# Nanobody variants against an NADP-dependent oxidoreductase domain-containing protein

Target, from Endopterygota: MSPQTVKLNNGLEIPIFGLGTWKSNPGEVTQAVEDAIDAGYRHIDCAFIYQNEKEIGVALAKKFKEGKIKREDIFVTSKLWNAFHSPHLVEGALRQSLQNLGLDYLDLYLIHWPIGFKEGGELFPIDADGKMQFSNVDYVDTWRAMEKLVQQGLVKSIGLSNFNKRQIEDILKVAKFPLP

Starting nanobody (both chains are numbered sequentially): QVQLVESGGGLVQAGGSLRLSCAASGRTDSIFYMGWFRQAQGKEREFVATIFYLFDFPYYTNSVKGRFTISRDDATNTVYLQMNSLKPEDTAIYYCAAYTLRGSNFKRPSDQERYWGQGTQVTVSS

Backbone model:
């Protein structure tokens, strides 16, 4: 069964049937990914914050070793978490997701949210008064760092998740690459 | 401009369970996260649990991990706190809080506003 796809502005094709991995328990996600690939799914939608990328990587490695699919046959997405918006942190965050997934590149890497969190500590930095701590990082600067990942060949495409129209327009004013 | 109404408090024996509810109304479209705090007599109000409304991601203080579960209903702007294995030390007034964000940049602490409910009493007898 050939997957149906949607073409991006840069000519990249995304399979329309993808497995989302949000809320998947680590012990369950490995099997779910294996079953999805066996059922013909060719898009795995990951994110660093789901904390299950290593377990997804186990499933991918198994399927590659079995020879059922090659790396180029499957579209893998991940997302930059809010605590890593500073440009100097972006490459390291991507490489951590790549290491967890056991991959040399991602097909699509998204800024997960326009919201930057306090960096250097917890993934959800809440102070003693129960308040979320934000960063001053401008997502336009984060986007610029994301574009460098494309130029380095670490990701094929970049994009945005959970941005509203005005926030997307801010990115479009400076983007060197078409948004998907 | 956000209004919070807690319910579900009461008297329970140690080891028992209670479920607190917090219904949000008003300008709920700006809520970024909600949480529960508690204040025992003679003590400062302390953080218990929070859930990030847009992420559906819970976070707990250490003393309640494994016993309390925070959740939300996507359709009704209601947050729940399921409290199991209750201890006398859990006796307190429990307050719901909601935090809203304004503006598109989310870059400053002053961009959040906090709203409190009236509180609901939880009493755990030995």
């Amino acid at each position: 069964m050939s997957p149906q796809t949607v073409k991006l502005n840069n000519g990249l094709e995304i399979p329309i049937f993808g497995l989302g991995t949000w809320k998947s328990n680590p012990g369950e996600v490995t099997q779910a990914v294996e079953d999805a690939i066996d059922a013909g799914y060719r898009h795995i939608d990951c994110a660093f914050i789901y904390q299950n990328e290593k377990e997804i990587g186990v499933a991918l490695a198994k399927k590659f070793k079995e020879g059922k699919i090659k790396r180029e046959d499957i579209f893998v997405t991940s997302k930059l978490w809010n605590a890593f918006h500073s440009p100097h942190l972006v490459e390291g965050a991507l490489r951590q997701s790549l290491q967890n997934l056991g991959l040399d590149y991602l097909d699509l890497y998204l800024i997960h949210w326009p919201i930057g969190f306090k960096e250097g500590g917890e993934l959800f930095p809440i102070d003693a008064d129960g308040k979320m701590q934000f960063s001053n990082v401008d997502y336009v600067d984060t986007w610029r760092a994301m574009e460098k990942l494309v130029q380095q060949g670490l990701v094929k495409s970049i994009g945005l998740s959970n941005f509203n129209k005005r926030q997307i327009e801010d990115i479009l004013k400076v983007a060197k690459f078409p948004l998907p | 401009q956000v209004q919070l109404v807690e319910s579900g408090g009461g008297l329970v024996q140690a080891g028992g369970s209670l479920r607190l509810s917090c219904a949000a109304s008003g300008r709920t479209d700006s809520i970024f996260y909600m949480g529960w705090f508690r204040q025992a007599q003679g003590k400062e109000r302390e953080f218990v649990a929070t859930i990030f409304y847009l992420f559906d991601f819970p976070y707990y203080t250490n003393s309640v991990k494994g016993r309390f579960t925070i959740s939300r209903d996507d359709a009704t702007n209601t947050v729940y706190l399921q409290m199991n294995s209750l201890k006398p030390e859990d006796t307190a007034i429990y307050y719901c809080a909601a935090y809203t964000l304004r503006g598109s940049n989310f870059k400053r602490p002053s961009d959040q506003e906090r709203y409190w409910g009236q509180g609901t009493q939880v009493t755990v007898s030995s």

All structures and effects on binding described here are computational predictions, not measurements.

## Lys107Gln

Lys107, in the binder's CDR3, forms a salt bridge with target Asp138. Its replacement by glutamine is predicted to be tolerated, and the starting design remains the incumbent. Gln107 lies against target Tyr139, while the backbone of binder Asn105 gains a hydrogen bond to target Gln167. These contacts may offset the lost charge pair.

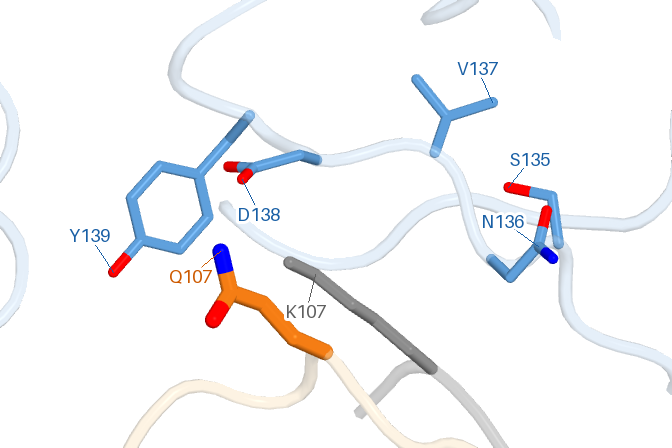
Lys107Gln near target Asp138 and Tyr139, with the old side chain in gray, the new one in orange and target residues in blue. Each close-up shows one of several predicted models, with close polar atoms joined by dashes; the text counts only contacts that most of the models share.

## Phe52Leu/Tyr99Phe/Ser104Lys

Binder Phe52 (CDR2) rests on target Phe124 and Met132. In CDR3, Tyr99 hydrogen-bonds to the backbone of target Gly130, and Ser104 to target Arg166 and Gln167. The variant scores below the incumbent. Leu52 trades target Met132 for Trp81 and Trp113, Phe99 lacks the bonding hydroxyl, and Lys104 only grazes the target. Lost hydrogen bonds and rearranged CDR2 packing may both contribute.

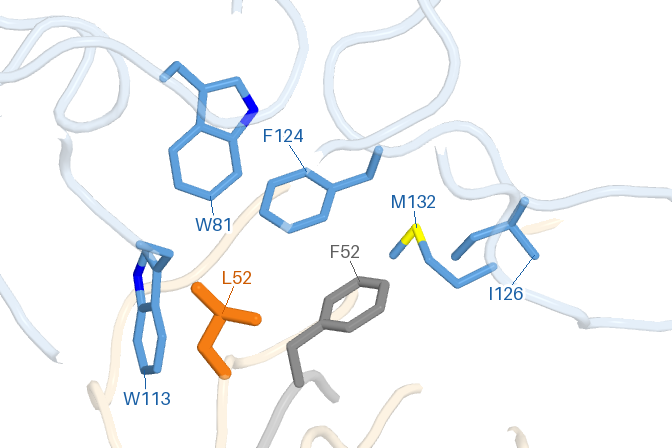
Phe52Leu with target Trp81, Trp113, Phe124 and Met132.

## Phe32Tyr/Tyr33Ile/Phe57Thr

In CDR1, binder Phe32 contacts target Ile115, Phe117 and Phe134, while Tyr33 touches target Lys131 and hydrogen-bonds to the Met132 backbone. Binder Phe57 (CDR2) meets target Phe124. Together, the mutations are predicted to be severely damaging. The variant cannot be placed reliably on the target, so its contacts are unknown. Removing two aromatic rings and making another more polar plausibly weakens hydrophobic packing.

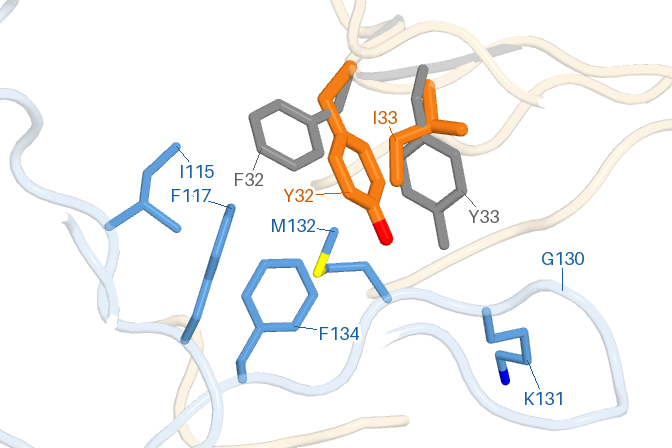
Phe32Tyr and Tyr33Ile, laid onto the earlier design's pose, near target Ile115, Phe117, Met132 and Phe134.

## Leu54Phe/Gly103His/Lys107Arg

Binder Leu54 (CDR2) touches target Trp113, Gly103 (CDR3) has no stable partner, and Lys107 pairs with target Asp138. This combination is predicted to boost binding and becomes the incumbent. Phe54 stays against target Trp113, and Arg107 keeps the salt bridge while also reaching target Tyr139. His103 makes no lasting contact. The broader ring and guanidinium group may cover their aromatic neighbors better, although neither effect is isolated.

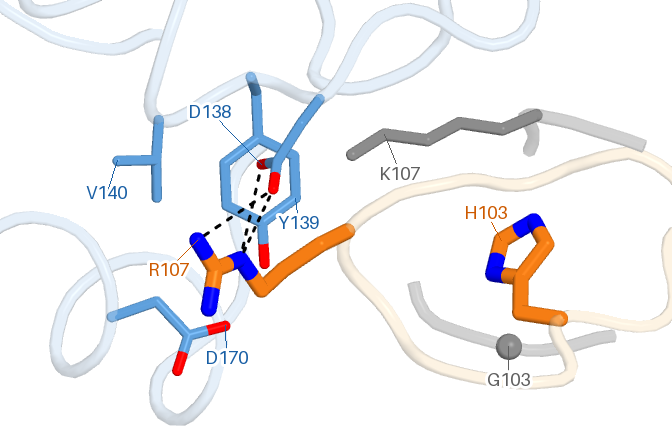
Lys107Arg and Gly103His, with the old binder laid onto the new pose, near target Asp138, Tyr139 and Asp170.

## Phe57Tyr/Asn105Asp

Binder Phe57 sits against target Phe124, whereas Asn105 (CDR3) is not consistently in contact. The variant scores level with the incumbent and is not retained. Tyr57 preserves the ring contact, suggesting room for a hydroxyl, and Asp105 merely brushes target Arg166 without forming a salt bridge.

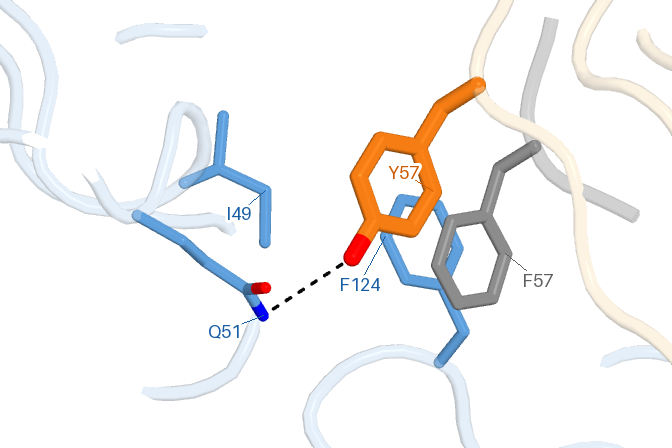
Phe57Tyr with target Ile49, Gln51 and Phe124.

## Pro58Thr

Pro58, in the binder's CDR2, has no persistent contact with the target. Threonine here is predicted to be advantageous and is carried forward. It does not engage the target either, so contacts leave the gain unexplained. Relaxing proline's backbone constraint might help the neighboring aromatic residues settle.

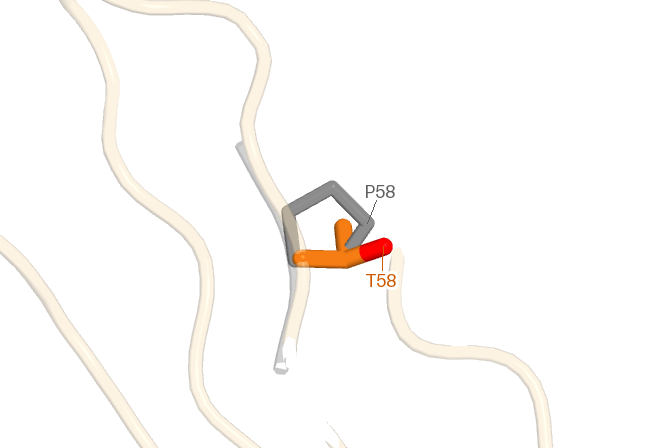
Pro58Thr, with no target residue close enough to be drawn.

## Phe106Tyr/Arg107Met/Ser110His

In the incumbent's CDR3, Phe106 lies against target Pro114 and Ile115, Arg107 bridges to target Asp138 and Asp170, and Ser110 skims target Phe134. The mutations are predicted to be tolerated but are not adopted. Tyr106 and Met107 only brush target Gln167 and Asp138, respectively, and His110 has no regular partner. The thinner contacts do not explain the unchanged outcome, but a charge at binder position 107 again appears dispensable.

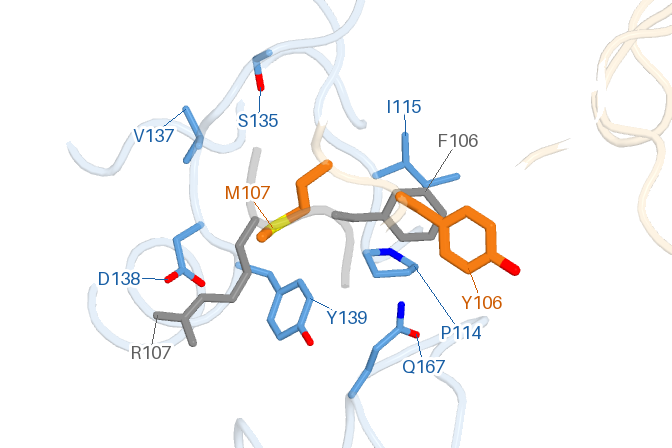
Arg107Met and Phe106Tyr, with the old binder laid onto the new pose, near target Pro114, Ile115, Asp138 and Gln167.

## Tyr33Thr/Asp56Glu/Arg114His

Binder Tyr33 contacts target Met132 and hydrogen-bonds to its backbone, Asp56 (CDR2) touches target Lys23, and Arg114 (CDR3) grazes target Asp129. Changing all three is predicted to diminish binding. Thr33 and His114 lose touch with the target, and Glu56 only skims target Trp22 and Lys23. Threonine is probably too short to replace tyrosine's packing and hydrogen bond, though the other mutations may share the cost.

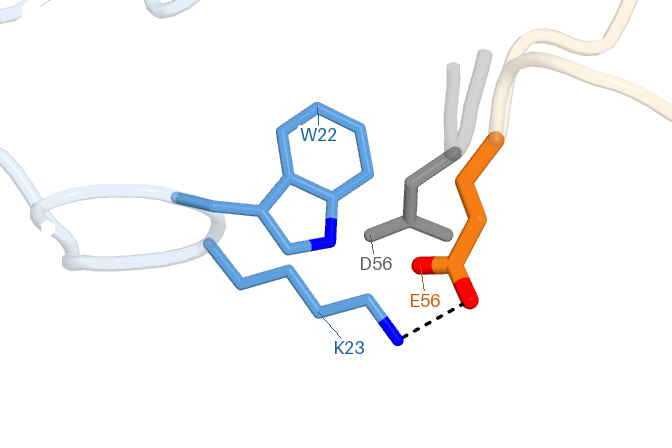
Asp56Glu beside target Trp22 and Lys23.

## Phe55Tyr/Asn105Trp/Arg107Val

Binder Phe55 (CDR2) nestles among target Trp81, Trp113, Phe117 and Phe124. The Asn105 backbone now bonds to target Gln167, and Arg107 pairs with target Asp138 and Asp170. This variant ranks below the incumbent. Tyr55 hydrogen-bonds to target His112 and Trp113 but leaves Phe117 and Phe124. Trp105 meets target Arg166, and Val107 forms no salt bridge. The new polar contacts may not repay the lost aromatic packing.

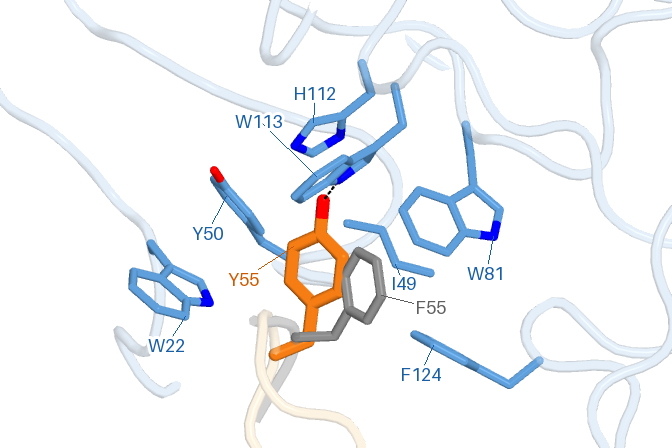
Phe55Tyr among target Trp22, Tyr50, Trp81, His112, Trp113 and Phe124.

## Ser30Asp/Arg102Pro/Arg108Ser

Binder Ser30 (CDR1), Arg102 and Arg108 (both CDR3) all lack stable target contacts. The variant scores above the incumbent and replaces it. Of the new residues, only Ser108 reaches the target, lightly, at Asn136. However, binder His103 now lies against target Asn164 and hydrogen-bonds to target Gln167 and the Asn162 backbone. The benefit may be indirect, perhaps because Pro102 stiffens the loop and positions its neighbor.

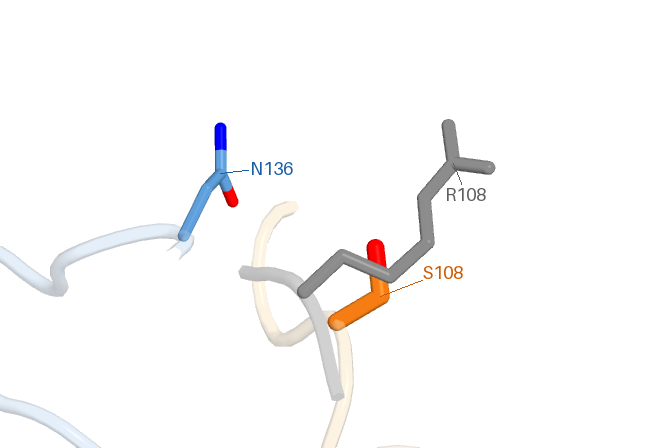
Arg108Ser beside target Asn136.

## Tyr59Trp/Leu101Trp/Phe106Leu

Binder Tyr59 (CDR2) contacts target Ile126, Leu101 (CDR3) contacts target Phe134, and Phe106 covers target Trp113, Pro114 and Ile115. Binding is predicted to diminish sharply. Trp59 keeps its partner, but Trp101 moves to target Trp113 and Ile115, while Leu106 turns to target Tyr139. Binder His103 loses target Asn162 and Asn164. The bulky Trp101 may intrude on the site vacated by the smaller residue at 106, distorting CDR3.

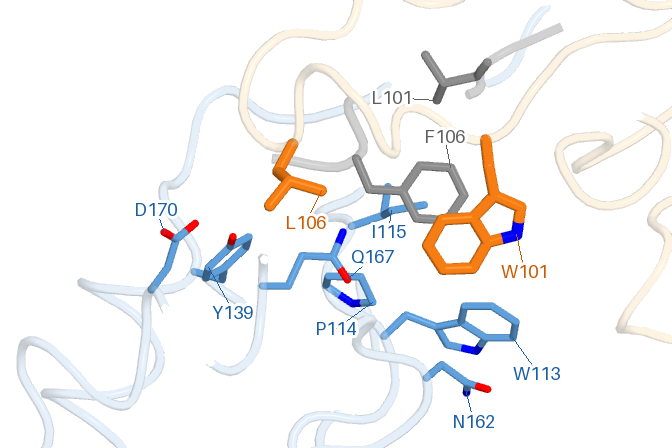
Phe106Leu and Leu101Trp near target Trp113, Pro114, Ile115 and Tyr139.

## Phe52Trp/Asp56Glu/Arg107Lys

Binder Phe52 fits against target Phe124, Ile126 and Met132, Asp56 touches target Lys23, and Arg107 bridges to target Asp138 and Asp170. The variant scores far below the incumbent. Lys107 retains the salt bridges, but Trp52 exchanges its partners for target Phe117, Glu56 makes only glancing contact, and binder His103 loses its bonds to target Asn162 and Asn164. With leucine also displaced earlier, position 52 may need phenylalanine's particular shape.

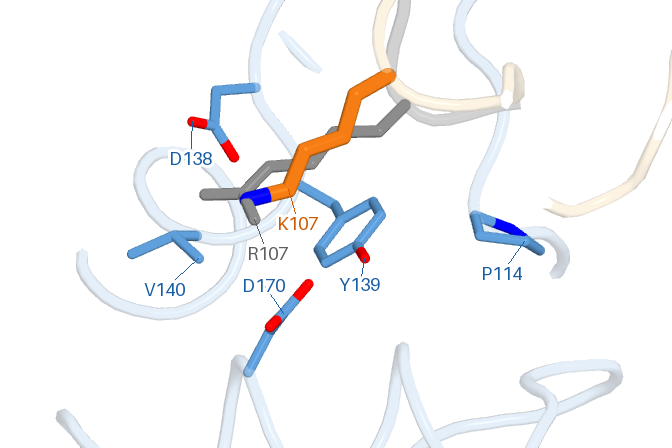
Arg107Lys with target Asp138, Tyr139 and Asp170.

## Phe32Tyr/Phe55Tyr/Arg107Met

Binder Phe32 touches target Phe134, Phe55 occupies the aromatic cluster around target Trp81, and Arg107 pairs with target Asp138 and Asp170. These mutations are predicted to be strongly damaging. The pose shifts, Tyr32 disengages, Met107 forms no salt bridge, and Tyr55 again leaves target Phe117 and Phe124 while bonding to His112. Because Met107 appeared in a tolerated variant, the added hydroxyls are the likelier cause.

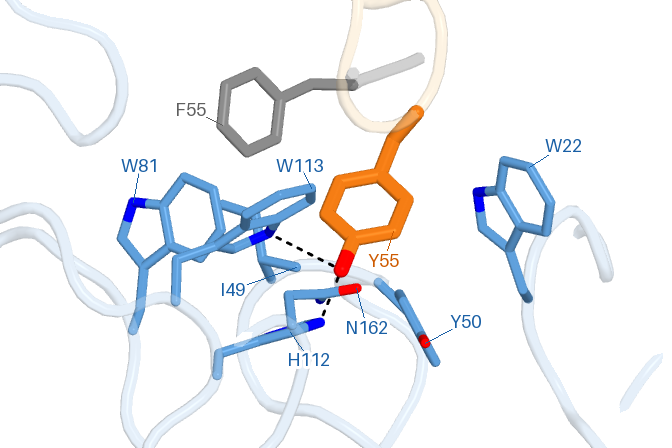
Phe55Tyr near target Trp22, Tyr50, Trp81 and His112.

## Phe54Leu/Asp56Glu/Phe106Leu

Binder Phe54 rests on target Trp113, Asp56 on target Lys23, and Phe106 on target Trp113, Pro114 and Ile115. The result falls well below the incumbent. Glu56 gains a salt bridge with target Lys23 and Leu54 keeps its partner, but Leu106 retains only target Ile115, and binder His103 again loses target Asn162 and Asn164. Leucines probably cover the surface around target Trp113 less well than rings do.

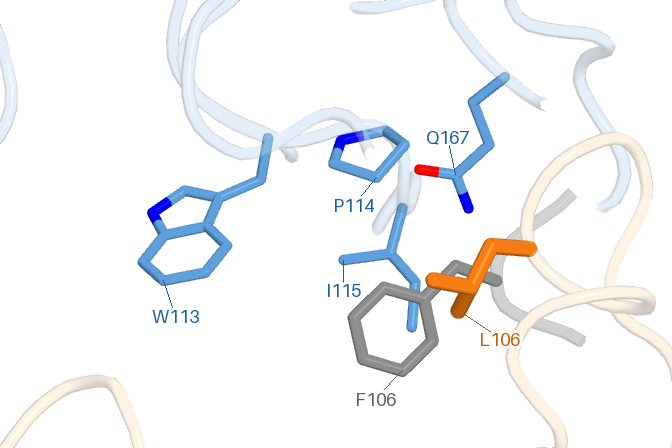
Phe106Leu with target Trp113, Pro114 and Ile115.

## Phe106Tyr/Ser108Arg

Binder Phe106 spans target Trp113, Pro114 and Ile115, while Ser108 grazes target Asn136. The pair is predicted to be advantageous and is adopted. Tyr106 preserves the ring's contacts, and the restored Arg108 now bridges to target Asp138 and hydrogen-bonds to the Asn136 backbone. These bonds plausibly contribute, and their earlier absence suggests that arginine's value here depends on the surrounding loop.

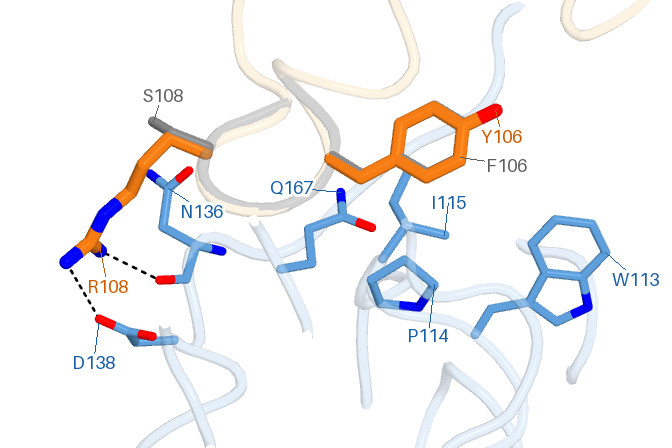
Phe106Tyr and Ser108Arg with target Trp113, Pro114, Ile115, Asn136 and Asp138.

## Final design and target preferences

The last variant is the best overall, scoring far above the start with a confidently predicted interface. It carries Ser30Asp/Leu54Phe/Pro58Thr/Arg102Pro/Gly103His/Phe106Tyr/Lys107Arg.

Final sequence: QVQLVESGGGLVQAGGSLRLSCAASGRTDDIFYMGWFRQAQGKEREFVATIFYFFDFTYYTNSVKGRFTISRDDATNTVYLQMNSLKPEDTAIYYCAAYTLPHSNYRRPSDQERYWGQGTQVTVSS

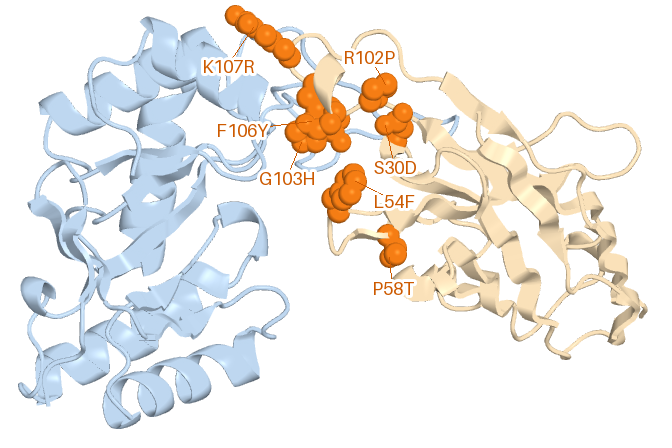
The final complex, with the target in pale blue, the binder in pale orange and side chains that differ from the start as orange spheres.

The predictions favor aromatic coverage of the target's hydrophobic loops, notably Trp81, Trp113, Ile115, Phe117, Phe124, Ile126, Met132 and Phe134. In the binder, this means phenylalanine at 32, 52, 54 and 55, and phenylalanine or tyrosine at 57 and 106. Binder Tyr33 adds a hydrogen bond to the target's Met132 backbone.

At the polar edge, the favored binder places His103 against target Asn162, Asn164 and Gln167, and Arg107 and Arg108 near target Asp138, although the charge at 107 can be spared in some settings. Binder Thr58, and possibly Pro102, appear to help without touching the target.

The predictions disfavor variants with tyrosine at binder position 32 or 55, a smaller residue at 33, a resized one at 52, glutamate at 56, or leucine at 106. Each was tested only alongside other mutations, so individual costs remain uncertain. Across these variants, an extra hydrogen bond or salt bridge does not appear to compensate for disrupted aromatic packing.